Interviewer: The target is a bacterial SnoaL-like domain-containing protein: MSDSATEITNLIYTYAQLLDGGDLDGVARLFEHGRICGVQDGPPETVFAGSARVREMYDMATRIYEDGTPKTKHNTTNVQLYIDEVAGTARSTSYYCVTQATPELPLQVIVTGHYQDTFHRVDGAWCFDSRTMFVDQVGDVSRHLKF

The starting minibinder is: SPPLIIIIADGALTATQGENKIIADFDGNVKELILNGVEIPTEGMIYADAKKYARELGDESPKRFFKEIKEYMTNFM

Co-folded model of the target and the binder:
Amino acid sequence: MSDSATEITNLIYTYAQLLDGGDLDGVARLFEHGRICGVQDGPPETVFAGSARVREMYDMATRIYEDGTPKTKHNTTNVQLYIDEVAGTARSTSYYCVTQATPELPLQVIVTGHYQDTFHRVDGAWCFDSRTMFVDQVGDVSRHLKF
Amino acid sequence: SPPLIIIIADGALTATQGENKIIADFDGNVKELILNGVEIPTEGMIYADAKKYARELGDESPKRFFKEIKEYMTNFM
């Protein structure tokens, strides 16, 4: 049971699972054939294309605690998915809500936002083409960010 | 406002906005700090020290600089 909608939805949820599990190499591999855009319509330096650049981005952006994780849960909801099977492309929009708990931070929502994603087939398999990230509401992100 | 420009390469973050600049490595060591066009000595400085320095100056431009860096970094959560 690997229809296109299931396959793409699994990519979306796998991103959150890998990131929350501290598997930054795994997150980077999801973008082997794609890119992450931190700013909508931003200049080229805001675009991280390919696994190596995405991996470097997360080295800079994400604090990893002693248990090997960032101590977060990325909750992805409200997924709307549009697939062009003939073209082998797809796009989606979704919300994210990140919770965190650390010894110094009671369990709370630290940020909310949304994704605009595109996908394409490479060698018969769906892959991320792009993920553009939008921050909507900011709480206390001081225990997640390195800067 | 001058645009914030952030470059992530070679194990470091470089940010510039107008006459403000910071270079910090991924361990948080500050390699260069310029605020309002004035170069600040960085020996032994970590990123939190640079933020504190900017806040204590009391000027809006350095405070905005660090606020916008945080907002940019939040996009990658």
């Amino acid at each position: 049971m690997s229809d296109s909608a299931t396959e793409i939805t699994n990519l979306i949820y796998t991103y959150a699972q890998l990131l929350d599990g501290g598997d930054l190499d795994g997150v980077a591999r999801l973008f082997e054939h794609g890119r992450i855009c931190g700013v909508q319509d931003g200049p080229p330096e805001t675009v991280f294309a390919g696994s190596a650049r995405v991996r470097e981005m997360y080295d800079m952006a994400t604090r990893i605690y002693e248990d090997g994780t960032p101590k977060t849960k990325h909750n992805t909801t409200n997924v709307q998915l549009y697939i062009d099977e003939v073209a082998g492309t797809a796009r989606s929009t979704s919300y994210y809500c990140v919770t965190q708990a650390t010894p110094e931070l009671p369990l709370q929502v630290i940020v909310t936002g949304h994704y605009q994603d595109t996908f394409h087939r490479v060698d018969g398999a769906w892959c991320f083409d792009s993920r553009t990230m939008f921050v909507d509401q900011v709480g206390d992100v001081s225990r997640h960010l390195k800067f | 406002s001058p645009p914030l420009i952030i470059i992530i390469a070679d194990g470091a973050l470089t940010a510039t906005q107008g006459e403000n600049k910071i270079i910090a490595d991924f361990d948080g060591n500050v390699k260069e700090l310029i605020l309002n066009g004035v170069e600040i000595p960085t020996e032994g400085m970590i990123y939190a020290d640079a933020k504190k320095y900017a806040r204590e100056l009391g000027d809006e431009s350095p405070k905005r600089f660090f606020k916008e860096i945080k907002e940019y970094m939040t996009n990658f959560m």

Designer: Every structure and binding verdict here is computed rather than measured.

Interviewer: Binder M73 touches target M60, A61, L145 and F147. Does the M73F variant hold on as well?

Designer: Yes, about as well, by prediction. The ring keeps those contacts except L145 and seems to offer no advantage, so methionine stays.

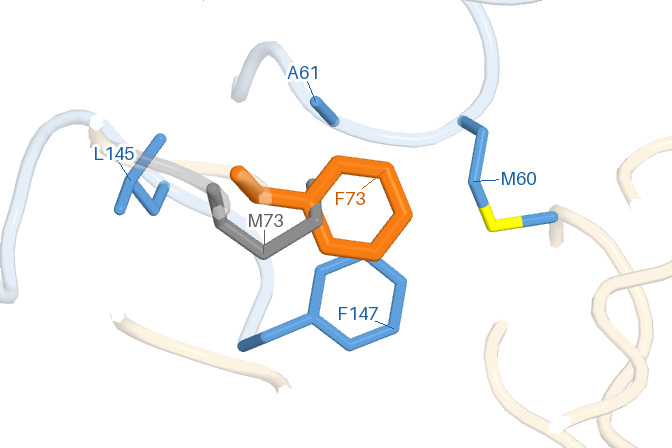
M73F near target M60, A61, L145 and F147, with the old side chain gray, the new orange and target residues blue. Dashes in these pictures mark polar contacts in a single prediction; the text follows the consensus of the predictions, so the two can differ.

Interviewer: Binder F76, in the second helix, sits against target I36, G38, F48 and M57. What's the verdict on F76I?

Designer: Unfavorable: weaker predicted binding, with no reliable placement on the target. Isoleucine probably cannot fill the space the ring occupies.

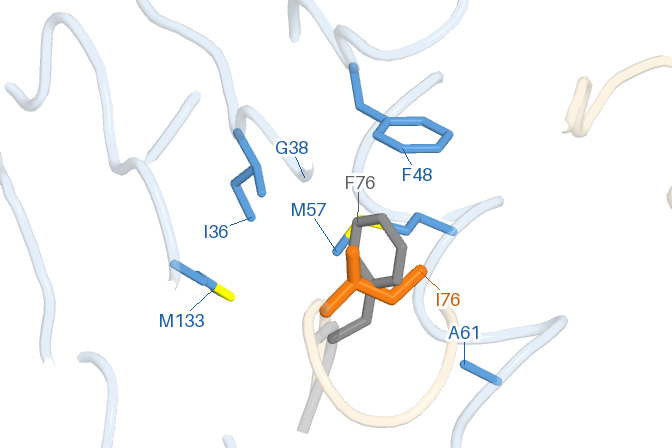
F76I near target I36, G38, F48 and M57.

Interviewer: Binder L13, on the second strand, touches target M60 and F147. Where does L13E land relative to the best design so far?

Designer: Below it in the predictions, with an uncertain binding position. A charge is probably costly beside those nonpolar side chains.

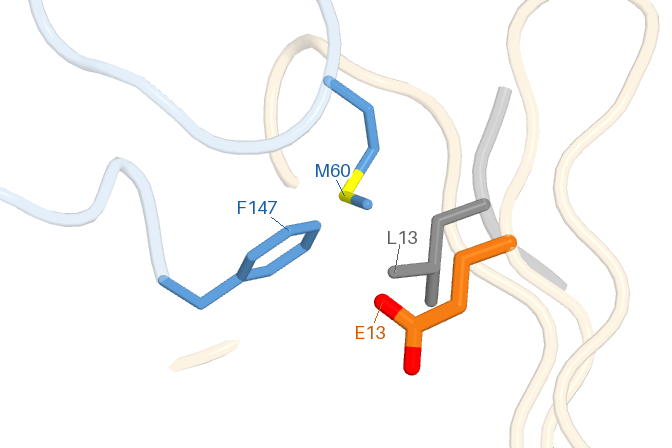
L13E near target M60 and F147.

Interviewer: Binder I8, on the first strand, contacts target F48, E56 and M60, with a backbone hydrogen bond to R53. What does I8K do to affinity?

Designer: It reduces predicted affinity, and no convincing arrangement emerges. Despite the nearby acid, this spot seems to need nonpolar packing.

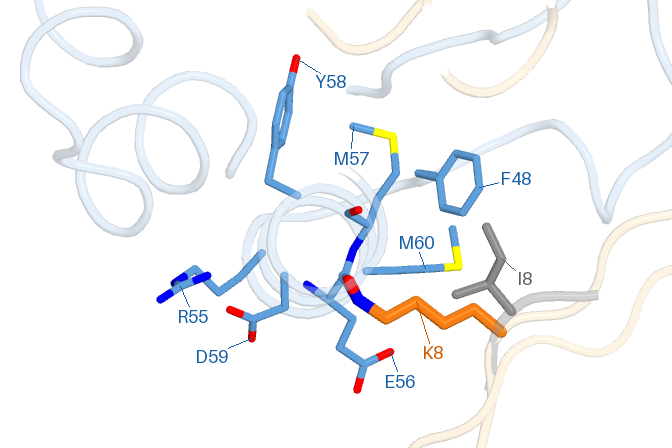
I8K near target F48, E56 and M60.

Interviewer: Back to binder F76, among target I36, G38, F48 and M57. Is F76Y a stronger binder?

Designer: Yes, it is predicted to be far stronger, and it carries forward. Tyrosine keeps those contacts and adds hydrogen bonds to the target backbone at G38 and T46. Its hydroxyl likely anchors a ring that already fits.

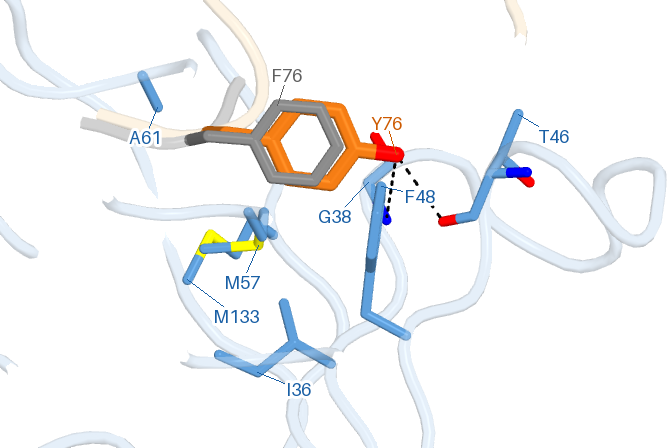
F76Y near target I36, G38, T46, F48 and M57.

Interviewer: Binder G28, in a loop, makes no consistent target contact. Would G28E bind less well?

Designer: No, it is expected to bind far better, and it is kept too. Glutamate forms a salt bridge with target R63 and rests against K146, while the binder's second helix gains contacts. The charge pairing plausibly drives the gain.

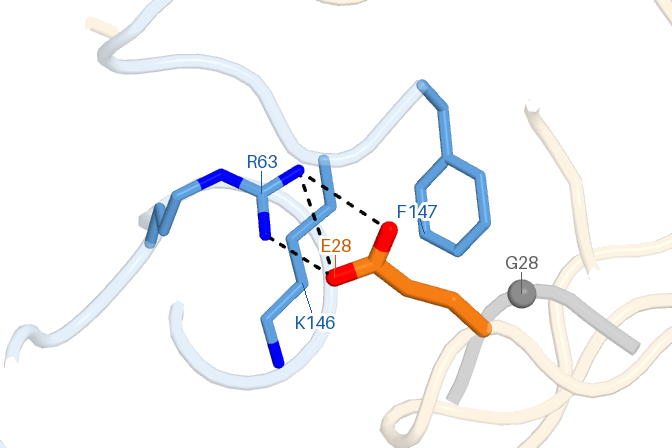
G28E near target R63, K146 and F147.

Interviewer: Binder Y76 touches target I36, G38, F48 and M57 and bonds to T46's backbone. Does reverting it with Y76F preserve the grip?

Designer: No, the modelled grip weakens. The hydrogen bond and the I36 contact disappear, supporting a role for the hydroxyl.

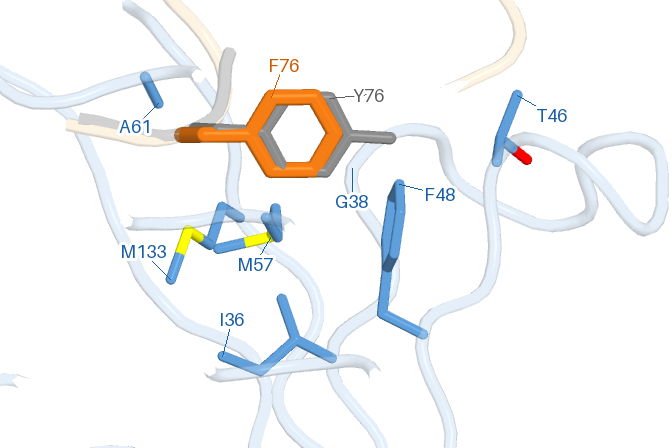
Y76F near target I36, G38, T46, F48 and M57.

Interviewer: Binder L13 now touches only target F147. What's the verdict on L13F?

Designer: Unfavorable: far weaker predicted binding. The ring also reaches target M60, but binder A24 and I69 lose target F147, and binder D10 loses its backbone bond to target E56. The extra bulk may displace its neighbors.

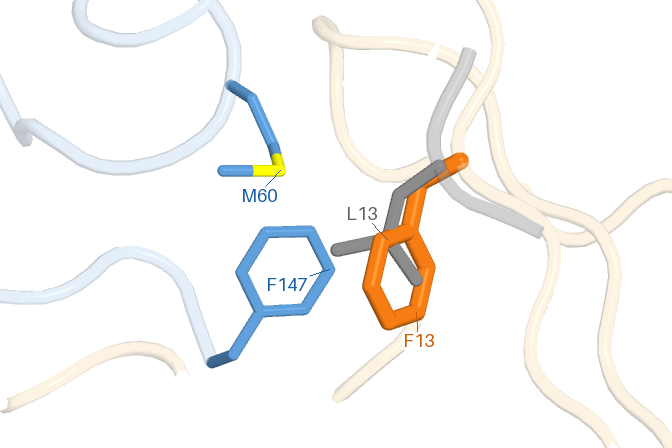
L13F near target M60 and F147.

Interviewer: Binder A9 grazes target R53 and E56, while binder Y76 fills its site beside target F48 and M57. Where does A9N/Y76L land?

Designer: Far below the best design so far, as computed. Asparagine finds no lasting contact, leucine retains only target M57, and backbone bonds to target E56 vanish. Losing tyrosine is a likely cause, though the two mutations aren't separated.

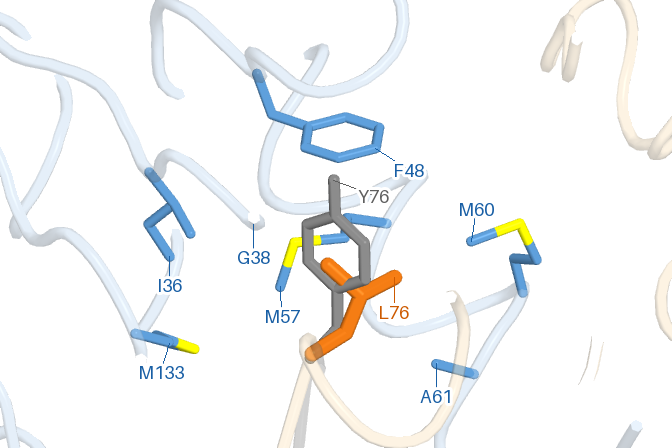
Y76L near target I36, G38, F48 and M57.

Interviewer: Binder E28 pairs with target R63 and touches K146. What does E28Q do to affinity?

Designer: It lowers predicted affinity. Glutamine contacts target K146 and F147 but forms no salt bridge. Since it is about the size of glutamate, the charge appears to matter.

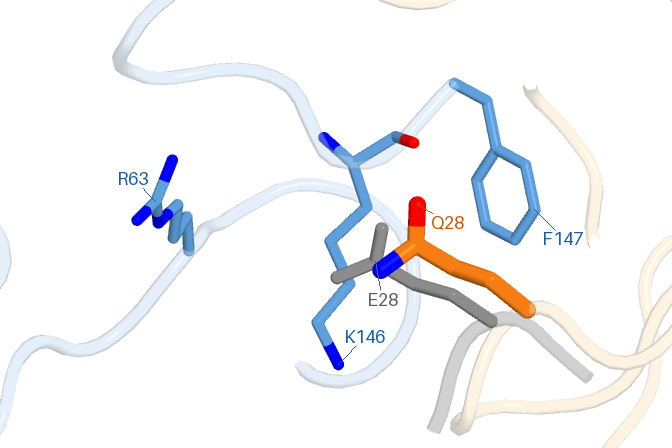
E28Q near target R63, K146 and F147.

Interviewer: Binder D25, on the third strand, only brushes target M60 and F147. Is D25V a stronger binder?

Designer: No, it is predicted to be far weaker, and it cannot be placed with confidence. Such slight contacts don't explain so large a loss.

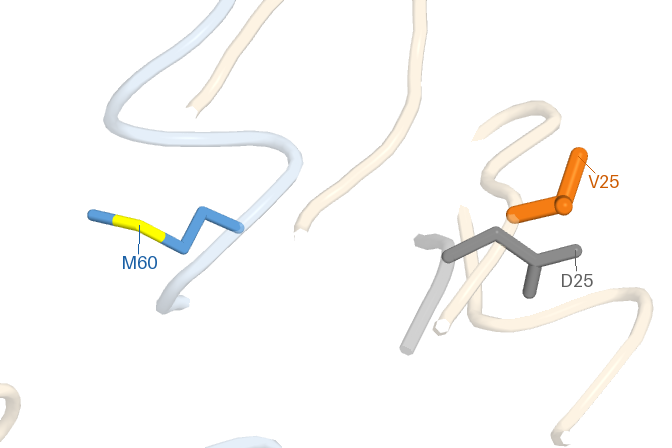
D25V near target M60.

Interviewer: Binder I6 grazes target E45. The binder's terminal M77 contacts target I110, V111, V141, H144 and L145, with a backbone bond to H74. Would I6V/M77I bind less well?

Designer: No, it is expected to bind better, and both mutations carry forward. Valine still grazes target E45, and isoleucine keeps all of methionine's partners except I110. A more rigid, branched side chain may suit that site, but neither mutation can take the credit alone.

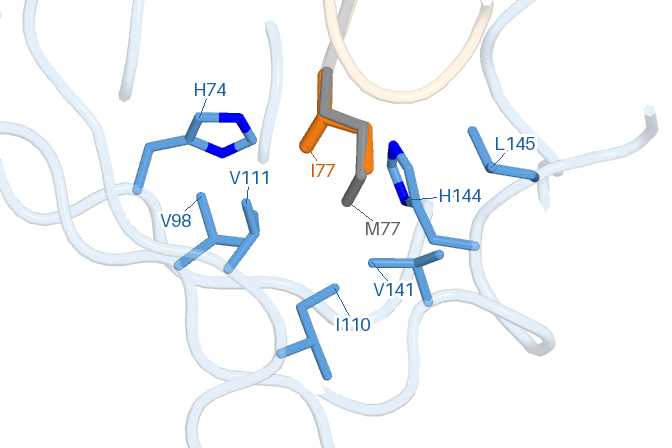
M77I near target H74, I110, V111, V141, H144 and L145.

Interviewer: In the binder's second helix, K70 touches target V141 and N75 touches target G38. Does K70W/N75Y hold on as well?

Designer: No, far less well, by prediction. Tryptophan adds target V138 and tyrosine adds V39, but contacts with target E56, T46 and F147 are lost elsewhere. Together the large rings may shift the binder out of position.

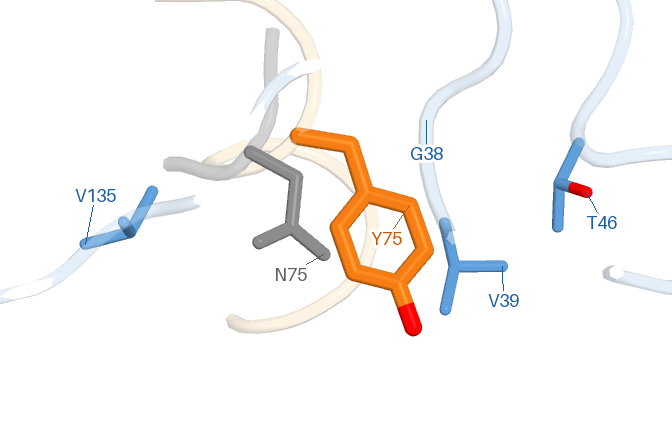
N75Y near target G38, V39, T46 and V135.

Interviewer: Binder D25 skims target M60 and F147, and binder I69 leans on that same F147. What's the verdict on D25E/I69L?

Designer: Unfavorable: weaker modelled binding. Glutamate only skims target F147, and leucine has no stable contact. Isoleucine's shape may matter, although either mutation could be responsible.

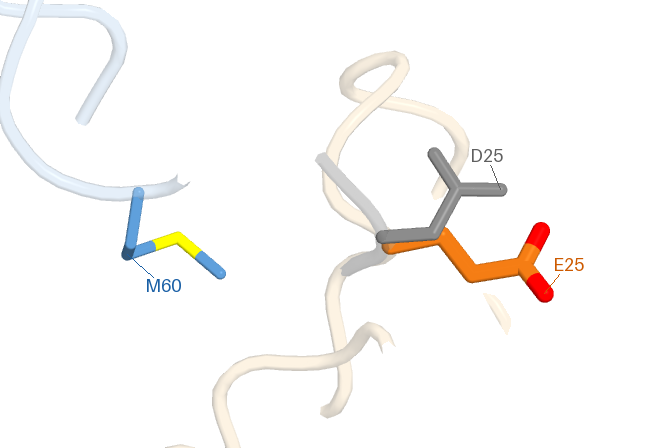
D25E near target M60.

Interviewer: Binder I8 contacts target F48, E56 and M60, and binder A9 lies at the edge of target R53 and E56. Where does I8Y/A9K land?

Designer: Below the best design so far, in the predictions. Tyrosine keeps the backbone bond to target R53 but trades F48 for D59, and lysine only brushes E56. Lost nonpolar packing may contribute, though the two effects can't be separated.

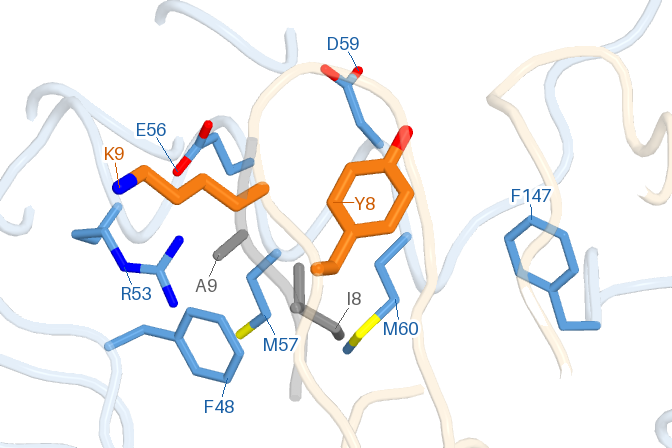
I8Y/A9K near target F48, R53, E56, D59 and M60.

Interviewer: Binder T74 rests against target V135. What does T74N do to affinity?

Designer: It sharply reduces predicted affinity. Asparagine makes only glancing contact with target V135, V138, V141 and L145. Threonine's methyl group probably suits this greasy patch better than an amide does.

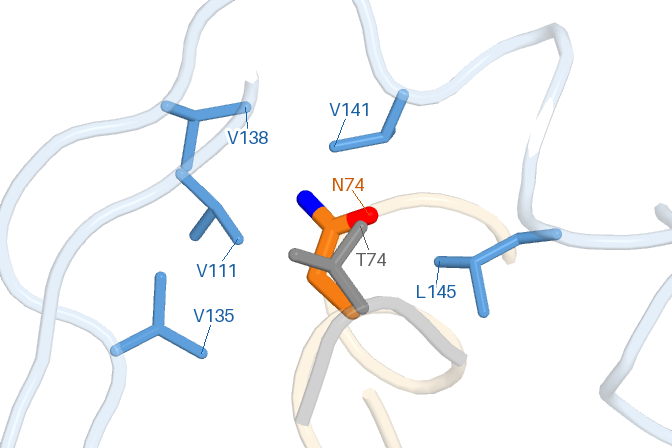
T74N near target V135, V138, V141 and L145.

Interviewer: Binder F26, in a loop, lies against target D59 and M60, with a backbone bond to K146. Is F26V a stronger binder?

Designer: No, it is computed to be far weaker, with no dependable binding position. Valine is probably too short to replace the ring's broad contact.

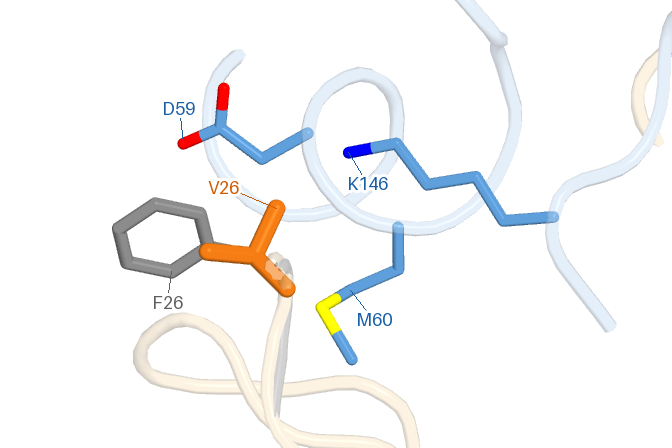
F26V, laid onto the earlier design's pose, near target D59, M60 and K146.

Interviewer: Binder I77 contacts target V111, V141, H144 and L145, with a backbone bond to H74. Would I77K bind less well?

Designer: Yes, less well, by prediction. Lysine adds hydrogen bonds to target Y96 and H144 but gives up packing against V141, H144 and L145. The new bonds apparently don't repay that loss.

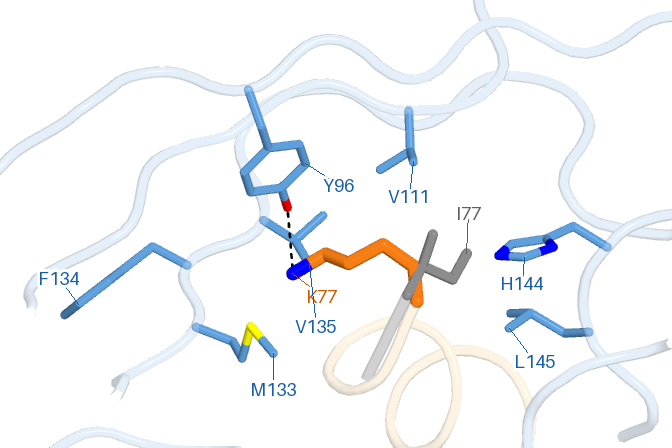
I77K near target Y96, V111, H144 and L145.

Interviewer: Which design comes out best overall?

Designer: The one carrying I6V/G28E/F76Y/M77I, predicted to bind far better than the start: SPPLIVIIADGALTATQGENKIIADFDENVKELILNGVEIPTEGMIYADAKKYARELGDESPKRFFKEIKEYMTNYI

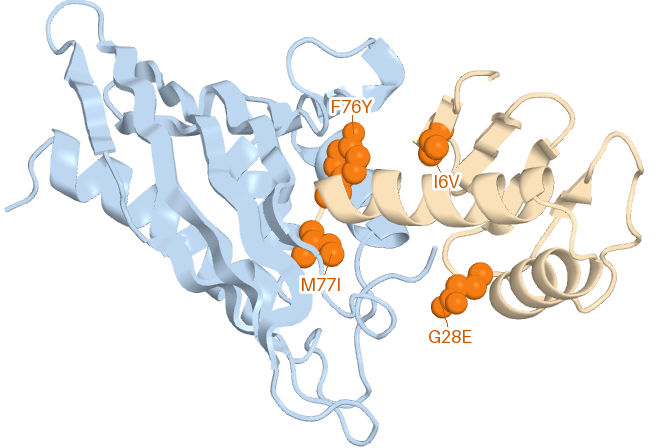
The final complex, with the target pale blue, the binder pale orange and side chains that differ from the start as orange spheres.

Interviewer: What does this target want from a binder?

Designer: The predictions favor closely fitted nonpolar contacts with two polar anchors. One is tyrosine at binder position 76, whose ring meets target I36, F48 and M57 while its hydroxyl reaches the target backbone. The other is glutamate at binder position 28, paired with target R63.

Around target M60 and F147, they favor keeping binder I8, L13 and the aromatic F26, with either methionine or phenylalanine at 73. Binder T74 suits target V135, and binder position 77 does best with a nonpolar side chain facing target V111, V141 and L145. Binder D25 is also worth keeping, though its contacts don't show why.

They disfavor the charges tried at binder positions 8, 13 and 77, smaller side chains replacing the rings at 26 and 76, an amide at 74, and added bulk at 13 or at 70 and 75 together. A new contact can come at the cost of existing ones, so judge each mutation across the whole interface.